Side-chain preferences of a minibinder against a PadR family transcriptional regulator

The starting design is a 94-residue minibinder that lays its second helix across a PadR family transcriptional regulator, with its third helix reaching a neighbouring loop. All structures and binding effects described here are computed, not measured.

Target sequence: MDIQLKKGMLDVCVLAALKREESYGYKIITDIAPYIEISESTLYPILKRLESAGAVTTRSKAFNGRLRKYYAITEKGKEKIREFAADFEEMKKIYRFIAENNGHDEKGMV

Starting design: SALEKIYEARKAAMSKLFSAVKSYLAELDKKALKEMKDLEGDFSFEFFEAYRDGEDAGDPALGLRKMREVIVGTLRSMASIIREGRRRHRRRLQ

This is the structural model for those sequences.
């Protein structure tokens, strides 16, 4: 898988984990785990990049006697999700064209 | 880097502590064990984040301060989880 496509996909996975409500690092990892397992060393750069791009905001809240950093999706972050979904729909159209012209079997759909 | 070595050493020490506490709680209280596992996950991400904030800023003192804050906060939460787990266990014996 292309490195740029993979990075874009992971960014959107993290944003999707934040779409319903704000979350925190470990919860994001566990929420995404059924689809793709990521480590803190993978998640941290994504969150920093998304914050820098204005796609998420952060705030610290008290939890069990310590501060926990929470991340919340912004309107820019929601736009990134929509852009990815549109791009993915275009890729599915291209895939269907390729699959029909590369083979004559009824298989090939993801 | 000197910050990386401190990060690895303290991470290892905390991992040993979590293992011992989880073993203790496994026989004591299932809810406390689950909470301790969640705290361990929180610690793992928060401690890595603190370390990287220092490295990315080129500011080892910042990294050390943030790492200390994560450890102190984690230890406080750990003590609270243990205390409540012991309280629930005692009530089950009555």
């Amino acid at each position: 898988m292309d490195i740029q496509l993979k990075k874009g996909m992971l960014d959107v996975c993290v944003l999707a984990a934040l779409k319903r409500e704000e979350s925190y690092g470990y919860k994001i990892i566990t929420d995404i785990a059924p689809y793709i397992e990521i480590s803190e060393s993978t998640l941290y750069p994504i969150l920093k990049r998304l914050e820098s791009a204005g796609a998420v905001t952060t705030r610290s809240k008290a939890f069990n006697g310590r501060l926990r950093k929470y991340y919340a999706i912004t309107e820019k972050g929601k736009e990134k999700i929509r852009e990815f979904a549109a791009d993915f729909e275009e890729m599915k159209k291209i895939y269907r064209f390729i699959a029909e012209n590369n083979g004559h079997d009824e298989k090939g759909m993801v | 880097s000197a910050l990386e070595k401190i990060y690895e050493a303290r991470k290892a020490a905390m991992s040993k502590l979590f293992s011992a506490v989880k073993s203790y709680l496994a026989e004591l209280d299932k809810k406390a064990l689950k909470e301790m596992k969640d705290l361990e996950g929180d610690f793992s991400f928060e401690f890595f984040e603190a370390y990287r904030d220092g490295e990315d800023a080129g500011d080892p003192a910042l990294g050390l301060r943030k790492m200390r804050e994560v450890i102190v906060g984690t230890l406080r939460s750990m003590a609270s989880i243990i205390r409540e787990g012991r309280r629930r266990h005692r009530r089950r014996l009555q």

On binder helix 2, Phe45 rests against target Gly25, Glu40 and Leu43, while binder Phe48, Glu49, Arg52 and Asp53 gather around target Tyr44. Binder Asp42 and Glu46 pair with target Arg66, and Asp42 also reaches target Arg68. From helix 3, binder Ser77 hydrogen-bonds to target Arg66 and the backbone of Asn64. Each candidate carries one or more swaps in the binder and is compared with the working design, the best sequence up to that point.

(1) Modelling suggests that, upon E49A, the binder gains affinity for the target. Glu49 forms a salt bridge with target Lys69 and a hydrogen bond to Tyr71; alanine gives up both but still touches target Tyr44, and binder Glu46 now meets target Arg68. Those polar bonds may not repay the cost of fitting a long, charged side chain here. The swap is carried forward.

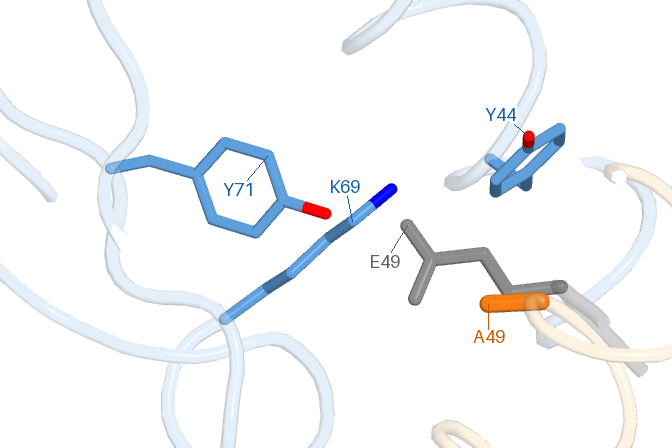
E49A beside target Tyr44, Lys69 and Tyr71, with the old side chain gray, the new one orange and target residues blue. In every panel, a dashed line is a polar contact in that particular model; the text follows the consensus of the predictions, so the two can differ.

(2) The G41F variant shows much poorer predicted binding. Gly41, on helix 2, only grazes target Tyr26, and with phenylalanine there the binder cannot be placed reliably. Glycine has no side chain, so the helix may pass too close to the target to admit a ring.

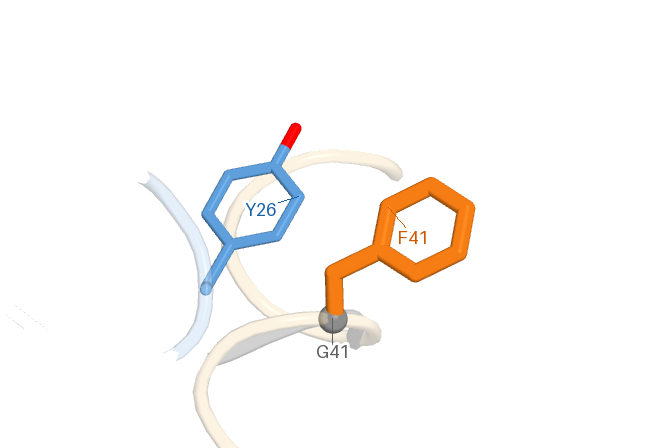
G41F next to target Tyr26.

(3) D42E/S80N is a predicted gain for binding. Glu42, one methylene longer than aspartate, keeps the salt bridges to target Arg66 and Arg68 and lies against target Tyr24 as well as Tyr26. On helix 3, Asn80 brushes target Asn64, whereas serine had no lasting partner. Binder Asp38, Leu39 and Phe45 also add contacts. Neither swap can be credited alone, and both enter the working design.

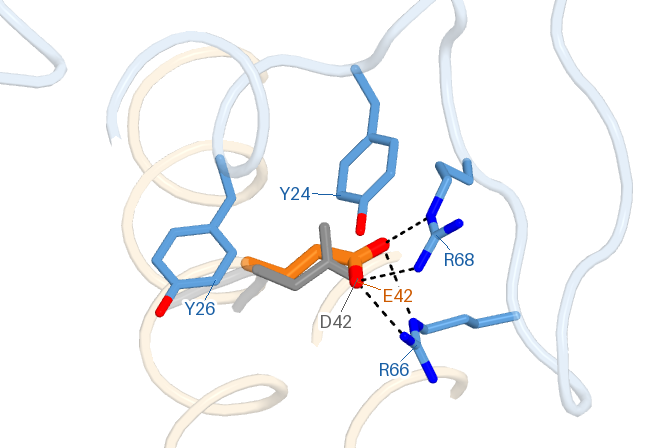
D42E among target Tyr24, Tyr26, Arg66 and Arg68.

(4) Upon E42K, the binder is predicted to lose much of its affinity. Lysine puts a positive charge where glutamate paired with target Arg66 and Arg68, and no dependable complex emerges. Repulsion in place of attraction is the likely cause.

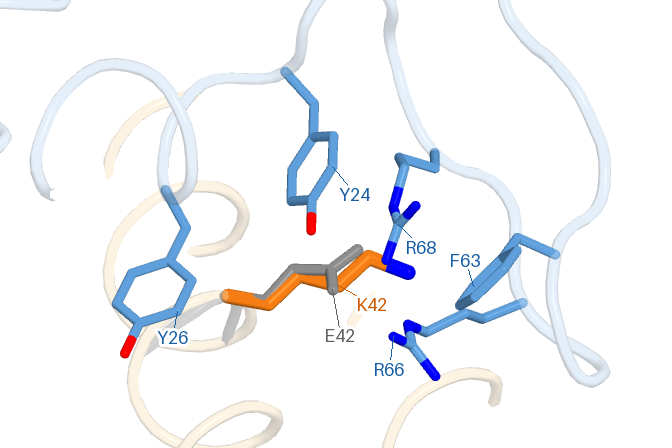
E42K, laid onto the earlier design's pose, with target Tyr24, Tyr26, Phe63, Arg66 and Arg68.

(5) The E46W variant shows far poorer binding in the model. In the working design Glu46 only skims target Lys69, yet tryptophan leaves the binder's position uncertain. So light a contact hardly explains the loss, though a bulky, uncharged indole may fit badly beside this basic stretch of the target.

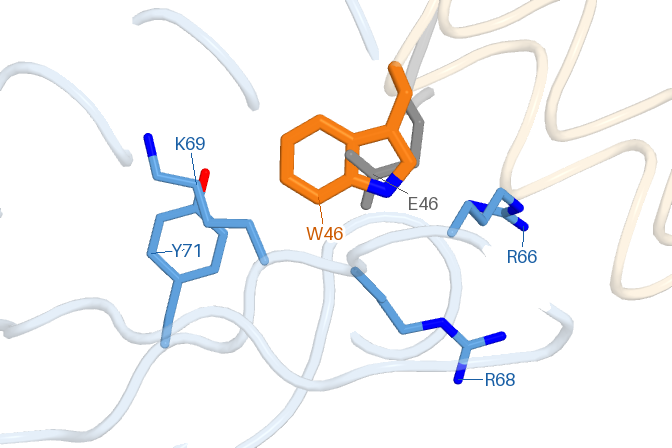
E46W near target Arg66, Arg68, Lys69 and Tyr71.

(6) E42D/A49Q is a large computed loss for binding. Asp42 keeps its salt bridges but no longer reaches target Tyr26, while Gln49 adds a hydrogen bond to target Tyr71. Elsewhere, binder Asp53 loses its salt bridge to target Lys48. Either the shorter acid or the longer residue at 49 could be responsible, and the new hydrogen bond does not compensate.

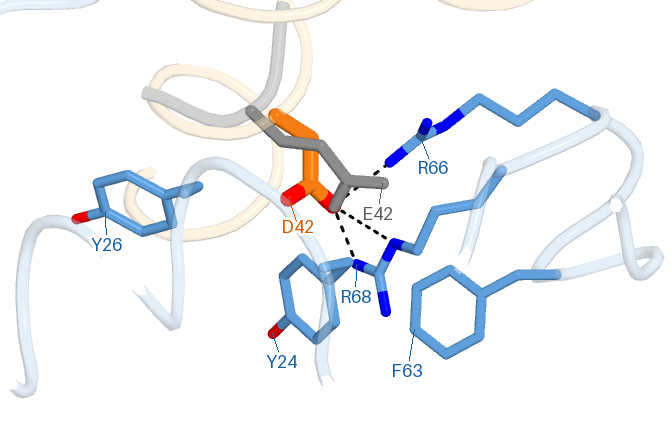
E42D with target Tyr24, Tyr26, Phe63, Arg66 and Arg68.

(7) Modelling suggests that F45L/G73A costs the binder much of its affinity. Phe45 fills a site formed by target Gly25, Glu40, Leu43, Tyr44 and Leu47, and binder Gly73, on helix 3, passes close to target Gly65 and Arg66. The candidate has no trustworthy bound arrangement. Leucine may underfill the site, or the added methyl may crowd the loop; the two effects cannot be separated.

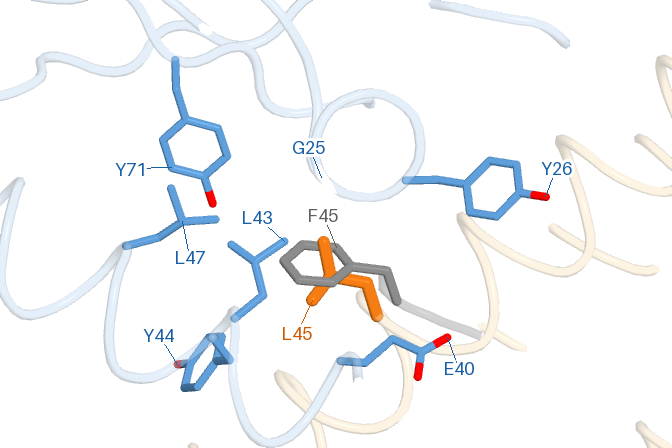
F45L amid target Gly25, Tyr26, Glu40, Leu43, Tyr44, Leu47 and Tyr71.

(8) The G41Y variant is expected to bind far more poorly. Tyrosine lies against target Tyr26, which glycine scarcely reached, but binder Leu39 loses touch with target Arg66. Together with the phenylalanine result, this suggests that bulk at position 41 disturbs the seating of the helix even when it makes a contact of its own.

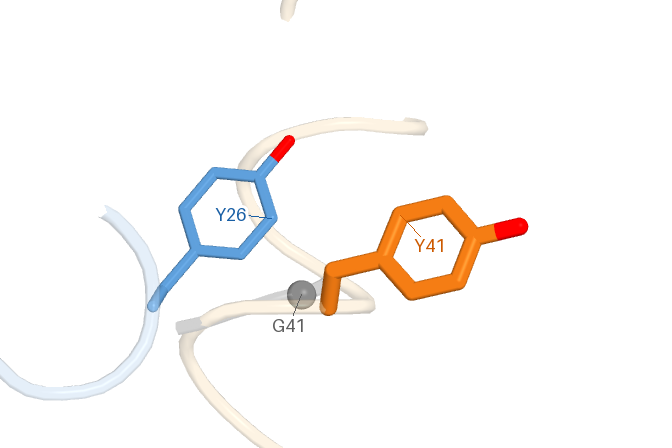
G41Y beside target Tyr26.

(9) A49S is roughly binding-neutral in the model. Serine rests on target Tyr44 just as alanine does, and its hydroxyl finds no new target partner. Slight polarity appears acceptable while the side chain stays small. The working design keeps alanine.

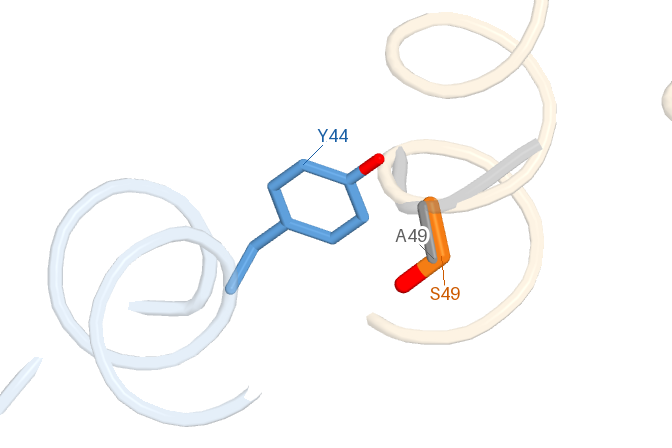
A49S next to target Tyr44.

(10) Upon G41M/R52L, the binder's predicted affinity falls steeply. Methionine adds bulk near target Tyr26, and leucine replaces the arginine that lies against target Tyr44. No reliable structure of the complex results. Crowding at position 41 would agree with the earlier swaps there, but losing Arg52 could matter as much.

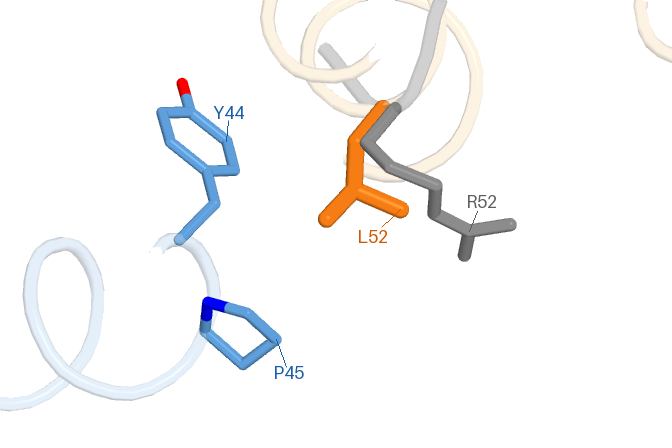
R52L near target Tyr44 and Pro45.

(11) The R76V variant shows poorer computed binding. Arg76, on helix 3, leans on target Gly65 and hydrogen-bonds to its backbone, whereas the short, nonpolar valine makes no persistent contact. Binder Glu42 also parts from target Tyr24, and binder Asp53 from target Lys48, so this hold on the loop may steady helix 2 as well.

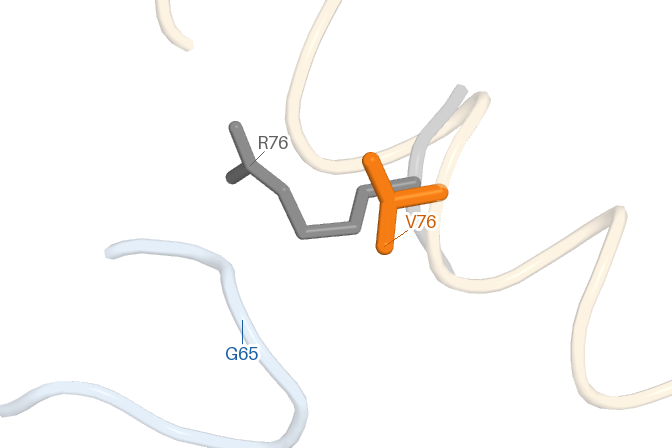
R76V beside target Gly65.

(12) R52T is a large predicted loss for binding. Here Arg52 is changed alone, and without its contact with target Tyr44 the binder finds no well-defined placement. Arginine's long chain and flat guanidinium group can cover an aromatic ring, which the short, branched threonine probably cannot do.

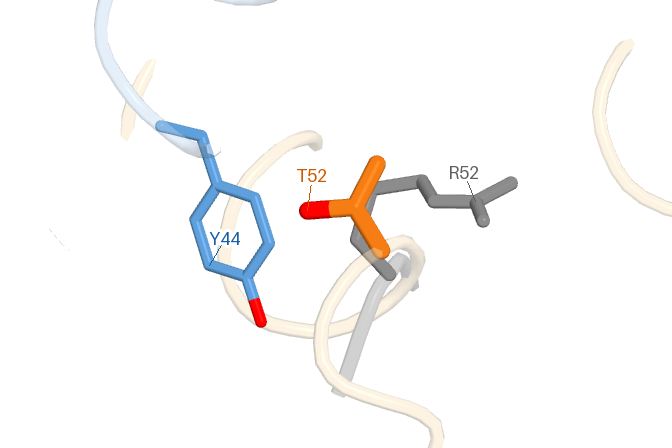
R52T, laid onto the earlier design's pose, with target Tyr44.

(13) Modelling suggests that, upon A49L, the binder loses a great deal of affinity. Leucine keeps the contact with target Tyr44 and extends to Lys69, but binder Phe45 comes away from target Tyr44 and Leu47, and binder Leu39 from target Arg66. The larger residue seems to act as a wedge, gaining contact at its neighbours' expense.

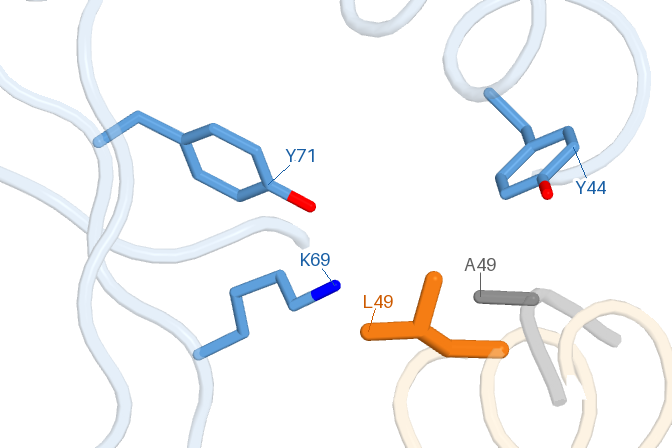
A49L among target Tyr44, Lys69 and Tyr71.

(14) The E46S variant shows poorer modelled binding. Serine lacks even the glancing contact that glutamate makes with target Lys69, and binder Asp38 loses its hydrogen bond to target Tyr26. Since both a small and a large neutral residue fare worse at position 46, its negative charge may help through longer-range attraction to the target's basic residues.

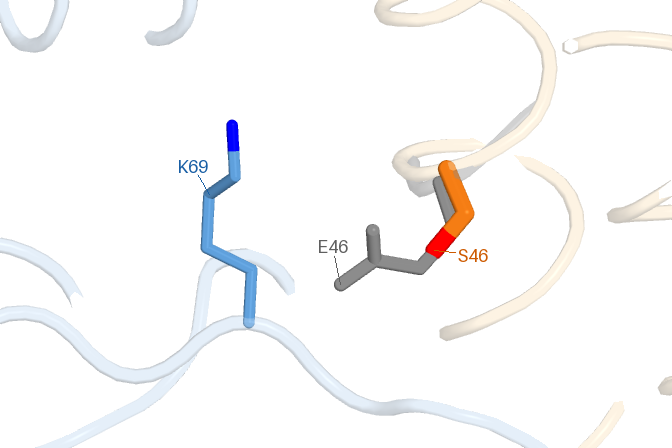
E46S near target Lys69.

(15) G41P/D53F is a severe loss for predicted binding. Phenylalanine can make neither the hydrogen bond from Asp53 to target Tyr44 nor the salt bridge to target Lys48. Proline, replacing the glycine near target Tyr26, lacks the backbone NH that a helix relies on. The bound geometry becomes uncertain, and either swap could account for it.

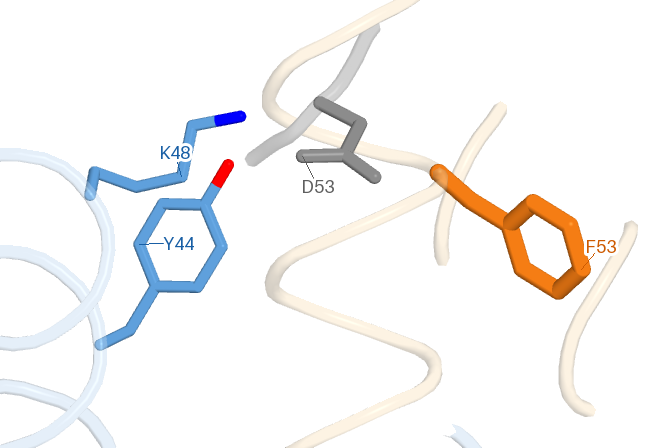
D53F, laid onto the earlier design's pose, with target Tyr44 and Lys48.

(16) Upon F45Y, the binder is predicted to lose affinity. The ring keeps most of its neighbours and gains a hydrogen bond to target Tyr71, but no longer touches target Leu47. Accommodating the hydroxyl may shift the ring away from the hydrophobic part of its site.

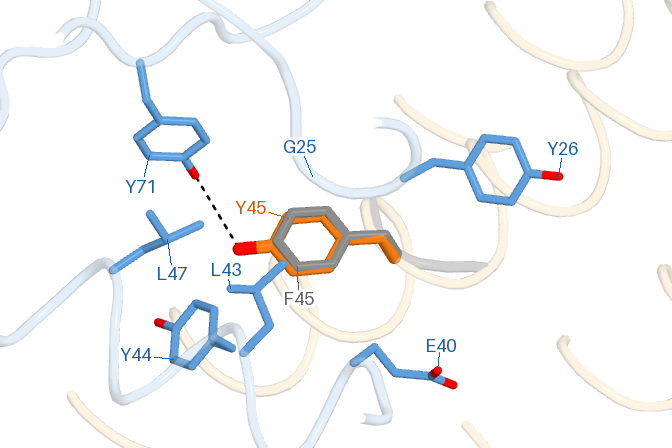
F45Y amid target Gly25, Tyr26, Glu40, Leu43, Tyr44, Leu47 and Tyr71.

(17) The F48K variant shows poorer predicted binding. Binder Phe48 spreads over Glu40, Ser41 and Tyr44 on a target helix, and lysine exchanges that packing for a hydrogen bond to Ser41. Binder Asp38 also leaves target Tyr26, and binder Phe45 trades target Leu47 for Ile29. A flexible, charged chain apparently covers this surface less well than a flat ring.

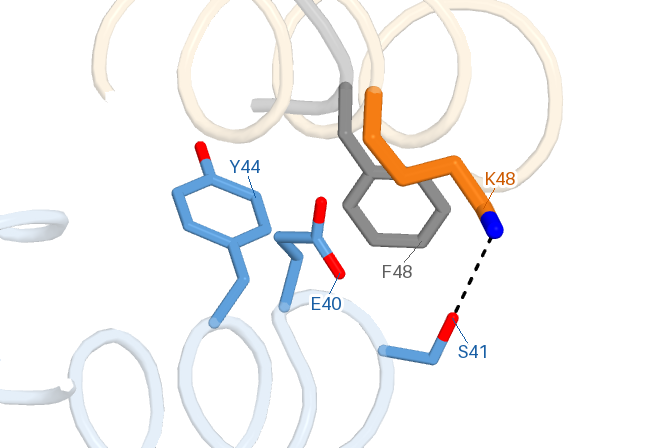
F48K beside target Glu40, Ser41 and Tyr44.

(18) F48Y is a computed gain for binding. Tyrosine covers target Glu40, Ser41 and Tyr44 as phenylalanine does, while binder Asp38 loses its hydrogen bond to target Tyr26, so the contacts do not explain the improvement. A ring with a polar edge may simply suit this partly polar surface. The swap joins the working design.

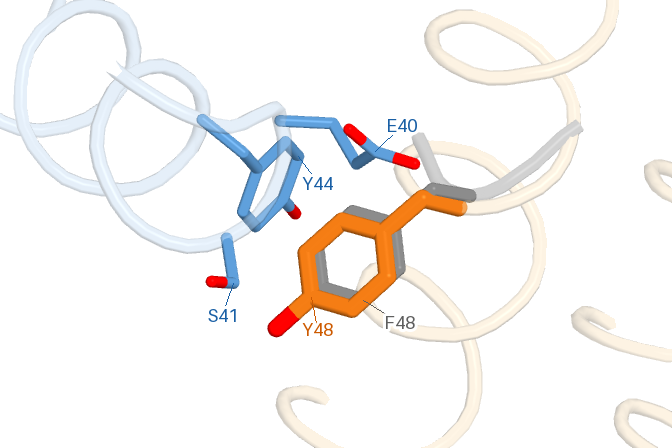
F48Y beside target Glu40, Ser41 and Tyr44.

(19) Modelling suggests that, upon A49F, affinity drops sharply. Phenylalanine reaches target Leu47 in addition to Tyr44, but binder Phe45 loses its own contact with that tyrosine, and binder Asp38 separates from target Tyr26. As with leucine, extra volume at position 49 appears to displace the surrounding packing.

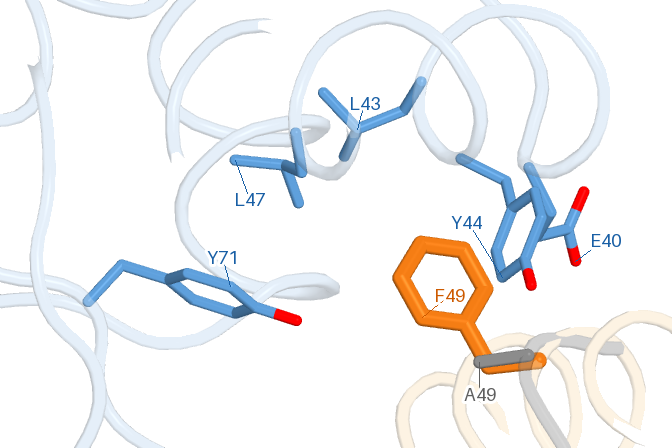
A49F among target Glu40, Leu43, Tyr44, Leu47 and Tyr71.

The best design of the series is candidate 18, which carries D42E/F48Y/E49A/S80N. Its predicted binding is far better than that of the starting design, and its interface is modelled with confidence.

Final design: SALEKIYEARKAAMSKLFSAVKSYLAELDKKALKEMKDLEGEFSFEFYAAYRDGEDAGDPALGLRKMREVIVGTLRSMANIIREGRRRHRRRLQ

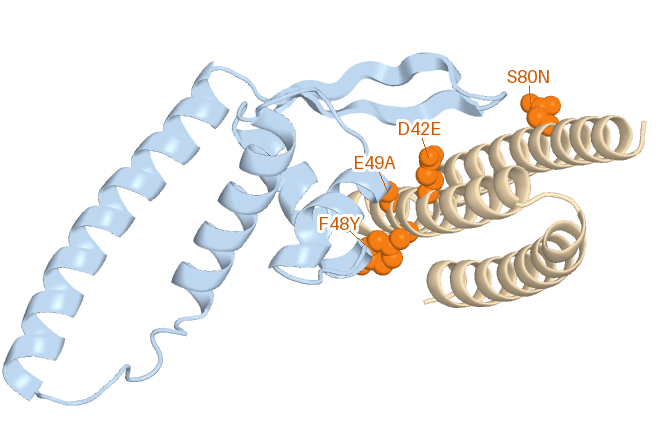
The final complex, with the target pale blue, the binder pale orange and the side chains that differ from the start as orange spheres.

Against this target, the predictions favour a binder helix that combines aromatic packing with well-placed acids. Binder position 45 prefers phenylalanine to tyrosine in the site by target Leu43 and Leu47, whereas binder position 48 does best with tyrosine. Binder Arg52 is strongly favoured over threonine against target Tyr44. The binder should stay acidic at 42, facing target Arg66 and Arg68, and at nearby position 46. Binder Asp53 links target Tyr44 and Lys48, although it is never changed alone. On helix 3, binder Arg76, Ser77 and Asn80 hydrogen-bond to the backbone of the target's Asn64–Gly65 loop, with direct evidence of a benefit only for Arg76.

The predictions also favour leaving room, with glycine at binder position 41 and alanine or serine at 49. They argue against bulk at either place, lysine at 42 or 48, and tryptophan at 46. An added contact or hydrogen bond is not expected to help when it comes at the cost of neighbouring packing.